User: The target is putative phage shock protein E from Pseudomonadota.

Target sequence: MSKLFQILFIGTTLISVTPLYAAAAQSAAGQTTQKSQSIWIDVRTLEEFNTGHLKGAVNIPHDQIAEKIRSISTDKTQQVNLYCHSGRRAESALQALKKLGYTNVVNHGSYQDLRKRFLH

Starting binder: MYRELRRIYRRYRRIGMERAIREMLRAFRRAGVLEERYAHYIGTLYDAASAGDRREFERTFRRVLREFQ

Here is the predicted structure of the unmutated complex.
């Protein structure tokens, strides 16, 4: 009698959700725009990072950044924002990343100046 | 704290600037000295070490020593 009809009716309901599923995937994939977000890297030592750092920054000491950057981003066009104590180490890190083909690297200089800028 | 930091300073040419800074930071942690002022000194010392700037390193280290004298 109706067991095959209920199976087909349930299956039809799942198929008819395809446009809604695409919309839901679009809503969840709204997080996919995070892939284009810039990256913040604190190139100070781990010891300095643990005393205070920009929220959301990844710590990679300047002398390790060439080795470790690929584990953070393989997209060499993604913006990479660097800072350190004074900007000196961040400039060294910038040059190292440029040699690896990263095309959008920005030296923001001092943590203290950045901290003041983001306290608002 | 002063004697410990002075011993580190006297050895820094043998052990290297970065190790000397790490020893200073460990001494601060053991003593509970984590004021923002000392974080600035540590950052300045690491910048000097990174640049090989012995004058800046020594000047900054002596400033820290005076804080505990």
């Amino acid at each position: 009698m109706s067991k095959l009809f209920q199976i087909l009716f349930i299956g039809t309901t799942l198929i008819s959700v395809t446009p809604l599923y695409a919309a839901a995937a679009q809503s969840a994939a709204g997080q996919t725009t995070q892939k284009s977000q810039s990256i913040w890297i604190d190139v100070r030592t781990l010891e300095e990072f643990n005393t205070g750092h920009l929220k959301g920054a990844v710590n990679i000491p300047h002398d390790q950044i060439a080795e470790k950057i690929r584990s953070i981003s393989t997209d060499k066009t993604q913006q990479v924002n660097l800072y350190c104590h004074s900007g000196r180490r961040a400039e060294s890190a910038l040059q190292a990343l440029k040699k690896l083909g990263y095309t959008n690297v920005v030296n923001h200089g001092s943590y203290q100046d950045l901290r003041k800028r983001f306290l608002h | 704290m002063y004697r410990e930091l002075r011993r580190i300073y006297r050895r820094y040419r043998r052990i290297g600037m970065e190790r000397a800074i790490r020893e200073m930071l460990r001494a601060f942690r053991r003593a509970g000295v984590l004021e923002e002022r000392y974080a600035h000194y540590i950052g300045t010392l690491y910048d000097a070490a990174s640049a090989g700037d012995r004058r800046e390193f020594e000047r900054t280290f002596r400033r820290v020593l005076r804080e505990f004298q």

All structures and binding effects here are computed predictions, not measurements.

With the binder substitutions glycine 43 to glutamate, tyrosine 46 to asparagine and glutamate 56 to tryptophan, how does binding compare with the start, our first baseline?

Model: It is predicted to be far worse. In the baseline, binder Gly43 on helix 3 grazes target Glu48, His85 and Arg89, Tyr46 rests against target Thr45 and Glu48, and Glu56 on helix 4 forms a salt bridge with target Arg88. The variant has no reliable pose, so crowding, charge repulsion and lost contacts are all possible causes.

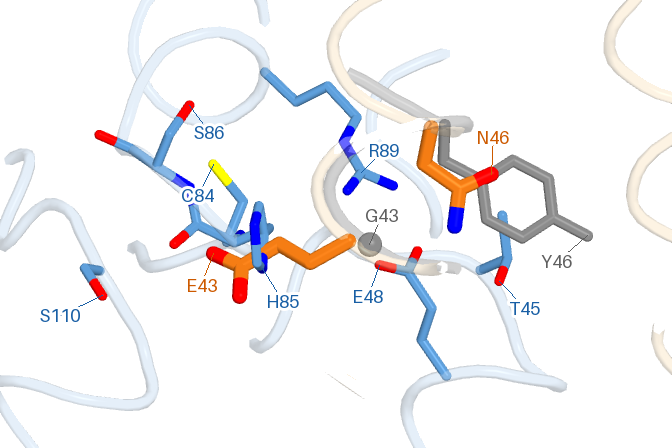
Glycine 43 to glutamate and tyrosine 46 to asparagine are overlaid on the baseline pose near target Thr45, Glu48 and His85, with old side chains gray, new ones orange and target residues blue. Only one of the repeated predictions is pictured each time, with dashes for its possible hydrogen bonds; the text counts only contacts that most of the models share.

User: If the baseline acquires histidine 40 to threonine, glycine 43 to asparagine and aspartate 47 to tryptophan, which way does binding move?

Model: Sharply downward, the prediction says, with no convincing placement. Binder Asp47 normally lies against target His85, hydrogen bonds to Ser86 and Arg88, and pairs with Arg89. Bulky, neutral tryptophan probably suits this polar site poorly, though the other substitutions may contribute.

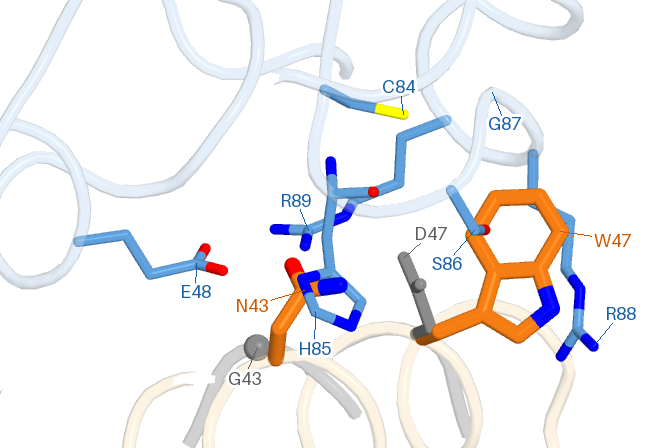
Aspartate 47 to tryptophan and glycine 43 to asparagine are overlaid on the baseline pose near target His85, Ser86 and Arg89.

User: If we change histidine 40 to glutamate, do we lose affinity?

Model: No, predicted affinity rises, and this variant becomes the baseline. Binder His40 leans on target His85, whereas Glu40 only brushes it, and binder Asp47 gains packing and a salt bridge with target Arg88. The benefit may be indirect, or reflect extra negative charge suiting a site with two arginines.

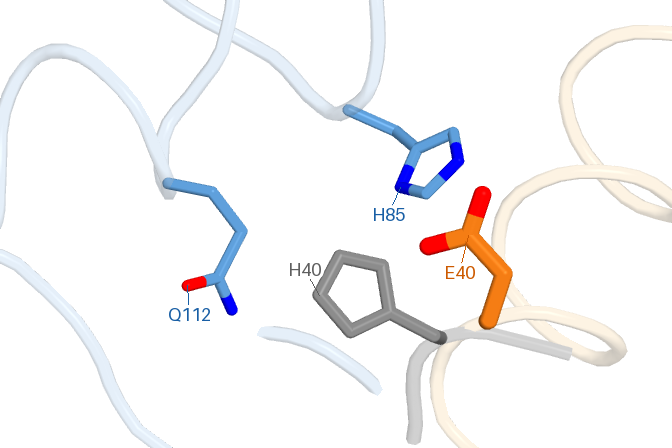
Histidine 40 to glutamate is shown with target His85 and Gln112.

User: Does binding get worse or better with tyrosine 9 to phenylalanine, glutamate 35 to isoleucine and threonine 44 to aspartate?

Model: Far better, by prediction, and all three enter the baseline. Binder Thr44 has only slight contact with target His85 in the outgoing baseline, while Asp44 hydrogen bonds to it, including through backbone. Binder position 9 makes no lasting contact, and position 35 still skims target Thr51. Elsewhere, binder Glu36 settles against Thr51 and Asp47 releases target Arg88. Aspartate, a good hydrogen bond acceptor, is a plausible contributor, but its effect is not isolated.

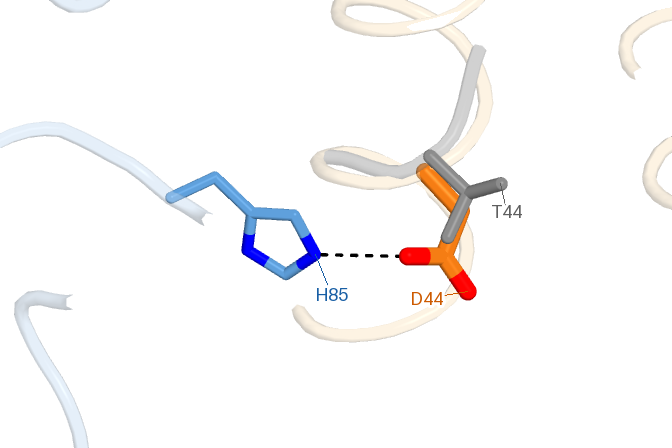
Threonine 44 to aspartate is shown with target His85.

User: Following glutamate 40 to leucine, glycine 43 to threonine and tyrosine 46 to leucine, how does the binder compare?

Model: It is expected to bind far worse, and its position is uncertain. Leucine may not replace the binder's aromatic ring against target Thr45 and Glu48, and branched threonine may not fit where glycine sits.

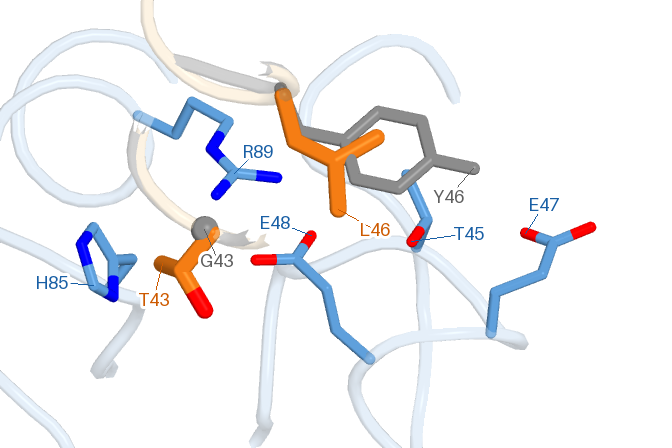
Tyrosine 46 to leucine and glycine 43 to threonine are overlaid on the baseline pose near target Thr45, Glu48 and His85.

User: Suppose the baseline acquires only aspartate 47 to asparagine. Where does binding go?

Model: Steeply downward in the prediction, leaving no dependable pose. Asparagine is about the same size and can still hydrogen bond, but cannot form the salt bridge with target Arg89. That suggests the negative charge itself matters.

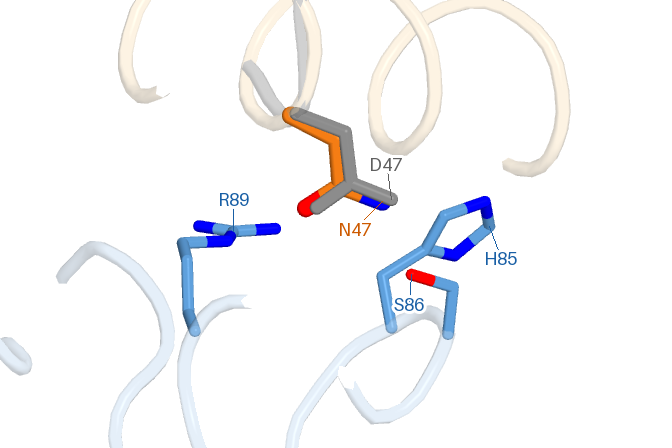
Aspartate 47 to asparagine is overlaid on the baseline pose near target His85, Ser86 and Arg89.

User: Does changing leucine 25 to valine cost affinity?

Model: Yes, computed affinity falls greatly. Both side chains reach from binder helix 2 to target Glu47, and binder Glu40 even gains a hydrogen bond to target Gln112. The contacts do not explain this loss.

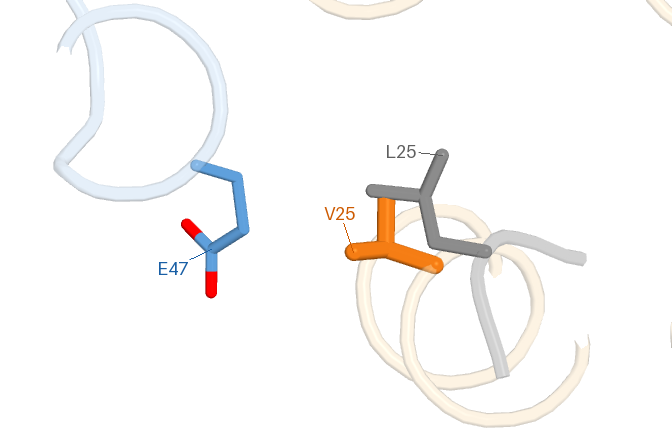
Leucine 25 to valine is shown with target Glu47.

User: Is binding worse or better with phenylalanine 28 to tryptophan, alanine 39 to serine and glutamate 40 to glycine?

Model: Most likely neither: predicted binding is about level, so the baseline stays. Binder position 28 has no steady contact either way, Ser39 keeps a light touch on target Thr51 and adds one on His85, and Gly40 brushes target His85 but no longer Gln112. These positions seem tolerant, although opposing effects could cancel.

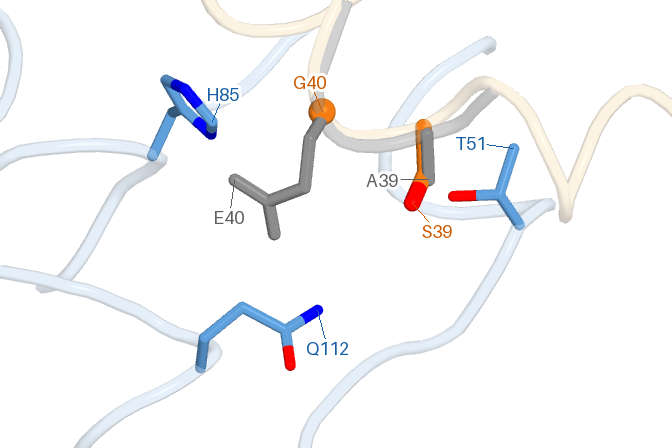
Alanine 39 to serine and glutamate 40 to glycine are shown with target Thr51, His85 and Gln112.

User: After glycine 43 to histidine, how does the variant compare with the baseline?

Model: It is modelled to bind far worse. Where glycine hardly meets the target, binder His43 hydrogen bonds to target Glu48 and Thr51 and presses on Glu48 and His85. Binder Ala51 also meets target Arg88. However, binder Arg22 and Glu36 lose their packing on target Glu47 and Thr51, respectively, and Asp44 loses its backbone hydrogen bond with target His85. Glycine probably permits a close fit that a side chain disturbs.

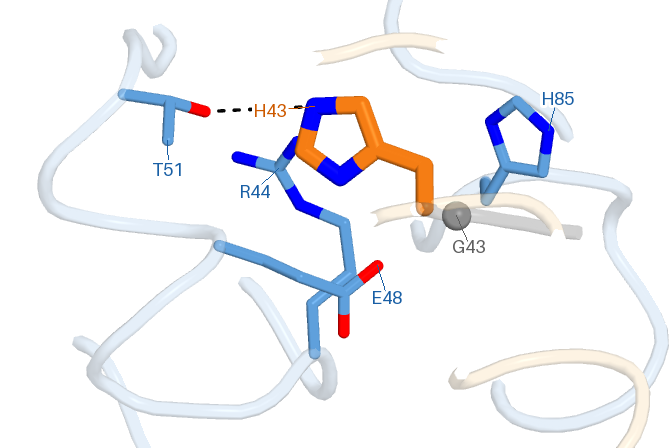
Glycine 43 to histidine is shown with target Glu48, Thr51 and His85.

User: Which way would binding move with arginine 22 to tyrosine, glutamate 40 to lysine and glycine 43 to alanine?

Model: Far downward, as computed, with no trustworthy arrangement. The binder gives up a positive side chain beside target Glu47, reverses the charge at 40 and adds a methyl group at 43. Any of these could hurt.

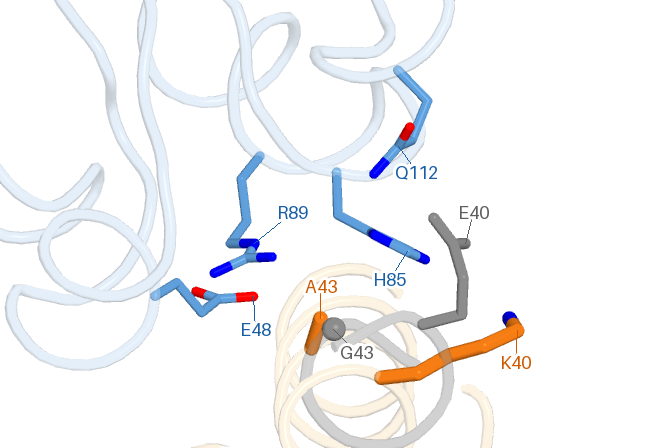
Glycine 43 to alanine and glutamate 40 to lysine are shown with target Glu48, His85, Arg89 and Gln112.

User: If we change isoleucine 35 to alanine, do we lose affinity?

Model: Yes, the predicted loss is large. Both residues only graze the target around Thr51, yet the interface rearranges. Binder Arg29 pairs with target Glu47 as Arg22 leaves it, Ala39 meets target Glu48 as Tyr46 trades it for target His62, and Asp44 loses its backbone hydrogen bond. Isoleucine's bulk may help keep the binder's helices aligned.

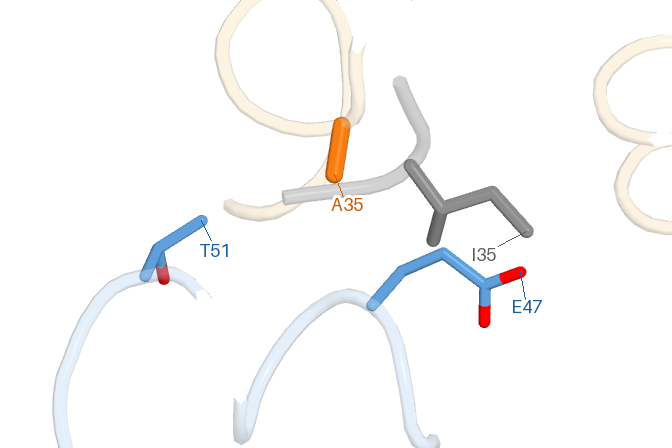
Isoleucine 35 to alanine is shown near target Glu47 and Thr51, with the old binder overlaid on the new pose.

User: Do arginine 22 to tyrosine, isoleucine 35 to valine and glutamate 40 to histidine make binding worse or better?

Model: Much worse, by prediction. Binder Tyr22 loses arginine's contact with target Glu47, while Val35 and His40 stay marginal, and Ala51 gains contact with target Arg88. The lost arginine, the smaller residue at 35 and the reversal of the earlier gain at 40 may all count.

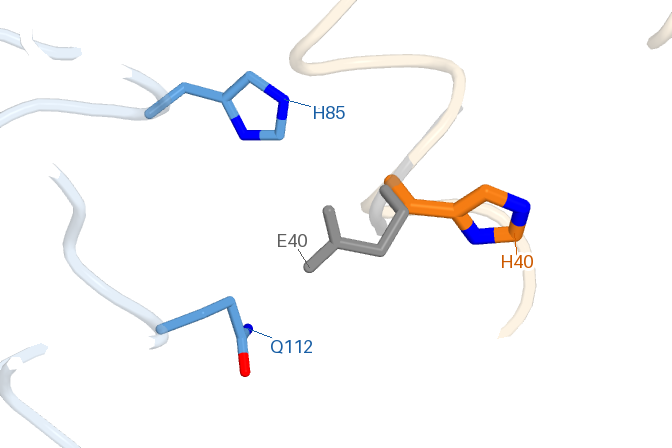
Glutamate 40 to histidine is shown with target His85 and Gln112.

User: Following alanine 39 to serine, aspartate 44 to leucine and tyrosine 46 to histidine, how does binding compare?

Model: It is predicted to be far weaker. Binder Leu44 lies against target His85 without aspartate's hydrogen bonds. Binder His46 keeps tyrosine's partners and adds target Arg89, Ser39 stays peripheral, and Arg22 leaves target Glu47. Nonpolar packing may be a poor replacement for those bonds, though the causes cannot be separated.

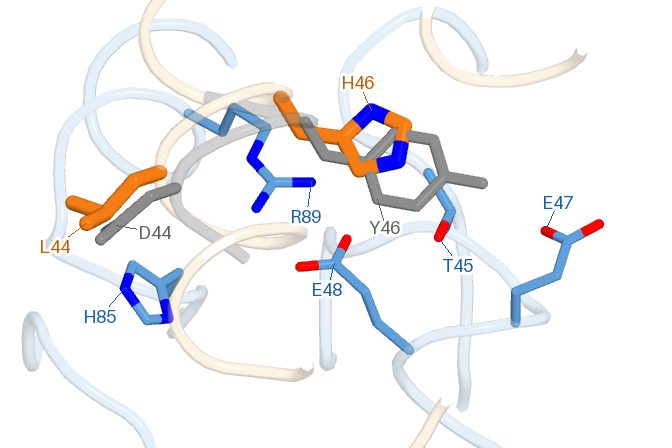
Tyrosine 46 to histidine and aspartate 44 to leucine are shown with target Thr45, Glu48, His85 and Arg89.

User: If the baseline takes on arginine 22 to alanine, glutamate 36 to threonine and tyrosine 46 to histidine, where does binding move?

Model: Downward, the prediction says. Binder Thr36 still meets target Thr51, and His46 still meets target Thr45 and Glu48, but Ala22 no longer reaches target Glu47. Losing that long, positive side chain is the most visible candidate.

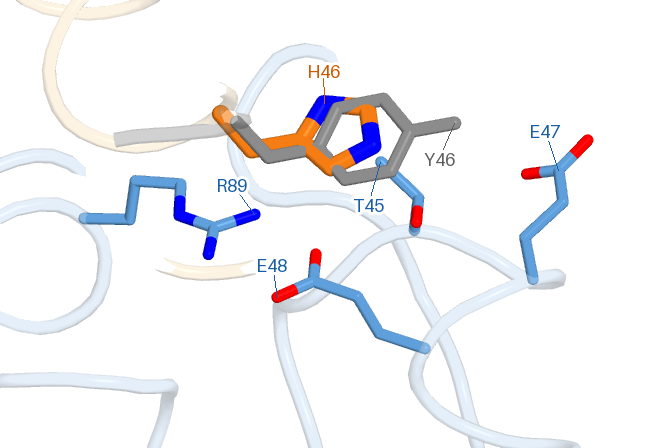
Tyrosine 46 to histidine is shown with target Thr45 and Glu48.

User: Do we lose affinity with arginine 22 to asparagine, glycine 43 to leucine and serine 50 to asparagine?

Model: Yes, expected affinity drops steeply, and no clear binding mode emerges. Leucine probably crowds the interface, while the asparagines may disturb the contacts of binder Arg22 with target Glu47 and binder Ser50 with target Arg89.

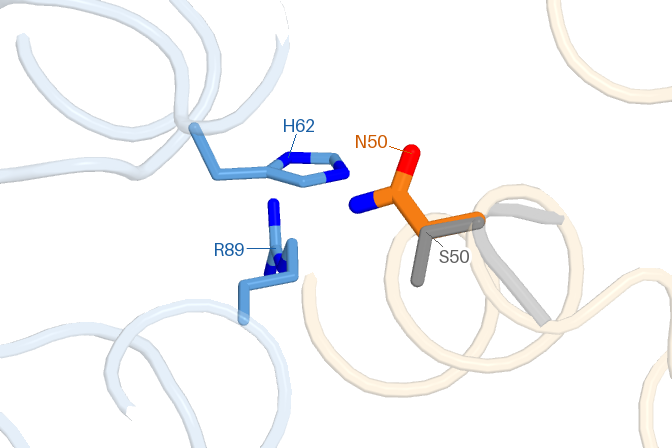
Serine 50 to asparagine is overlaid on the baseline pose near target His62 and Arg89.

User: Is binding worse or better after glutamate 40 to lysine, glycine 43 to isoleucine and aspartate 47 to serine?

Model: Far worse, as modelled, without a settled pose. The variant adds bulk at binder position 43 and removes the charge facing target Arg89, echoing two changes that are each unfavorable alone.

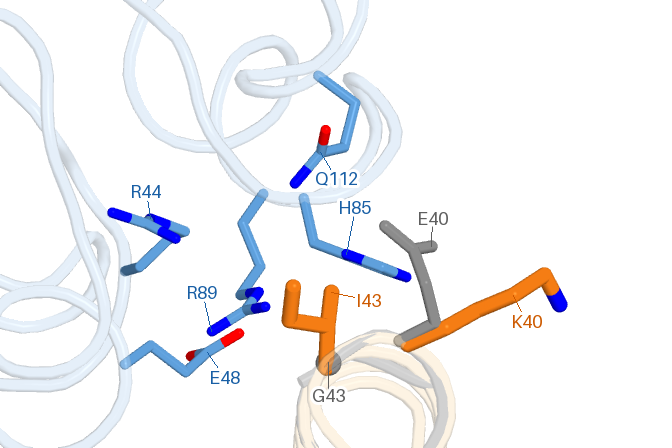
Glycine 43 to isoleucine and glutamate 40 to lysine are overlaid on the baseline pose near target Glu48, His85 and Gln112.

User: With arginine 22 to alanine, isoleucine 42 to lysine and glycine 43 to lysine, how does the binder compare?

Model: It is predicted to bind far worse and cannot be placed reliably. Binder positions 42 and 43 both border target Glu48, but any attraction to lysine seems outweighed, perhaps by crowding or the loss of binder Arg22.

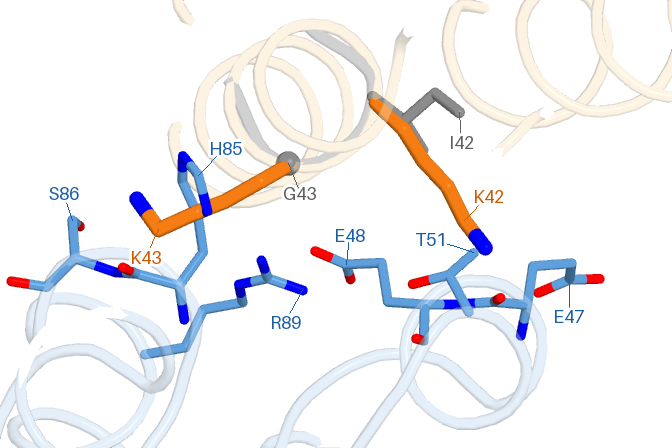
Glycine 43 to lysine and isoleucine 42 to lysine are overlaid on the baseline pose near target Glu47, Glu48 and His85.

User: Which direction would binding take with leucine 25 to valine, glutamate 36 to isoleucine and glutamate 40 to arginine?

Model: Strongly downward, by prediction. Binder Val25 and Ile36 retain only faint contact with target Glu47 and Thr51, respectively, while Arg40 brushes target His85. Binder Arg22 leaves Glu47, and binder Glu18 approaches the like charge of target Asp63. Since Val25 is damaging alone, it could explain much of this.

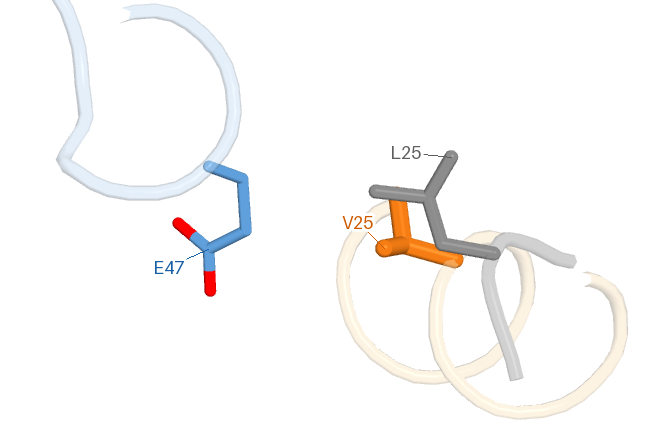
Leucine 25 to valine is shown beside target Glu47.

User: If we change isoleucine 42 to asparagine, do we lose affinity?

Model: Yes, computed affinity falls. Either residue only skims target Glu48, but binder Arg22 loses its contact with target Glu47. Hydrophobic isoleucine may support the packing between binder helices 2 and 3.

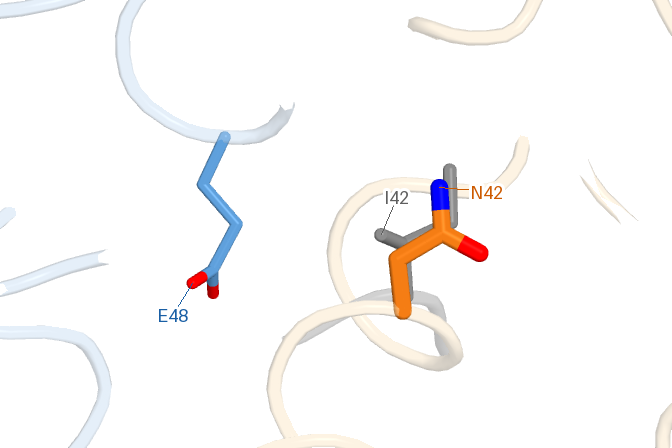
Isoleucine 42 to asparagine is shown with target Glu48.

User: Which design is best overall?

Model: The best carries histidine 40 to glutamate, tyrosine 9 to phenylalanine, glutamate 35 to isoleucine and threonine 44 to aspartate. It is predicted to bind far better than the start, with a confidently modelled interface.

Its sequence: MYRELRRIFRRYRRIGMERAIREMLRAFRRAGVLIERYAEYIGDLYDAASAGDRREFERTFRRVLREFQ

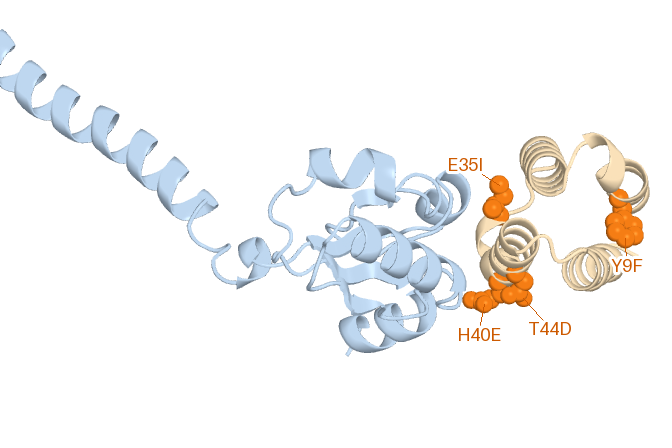
The final complex has the target in pale blue, the binder in pale orange and side chains that differ from the start as orange spheres.

User: What does this target want from a binder?

Model: The predictions favor two short acidic side chains on binder helix 3: Asp44 to hydrogen bond with target His85, and Asp47 to engage target His85, Ser86 and Arg89. Around them, the binder sets aromatic Tyr46 against target Thr45 and Glu48, small Ser50 against target Arg89, and Glu36 against target Thr51, though none is tested alone. From helix 2, Leu25 and probably positive Arg22 suit target Glu47.

Binder positions with little contact matter too. The predictions favor glycine at 43, bulky hydrophobic isoleucine at 35 and 42, and glutamate over histidine at 40. They argue against neutralizing Asp47, shortening Leu25 or Ile35, making position 42 polar, or adding a side chain at 43, even one that makes new hydrogen bonds.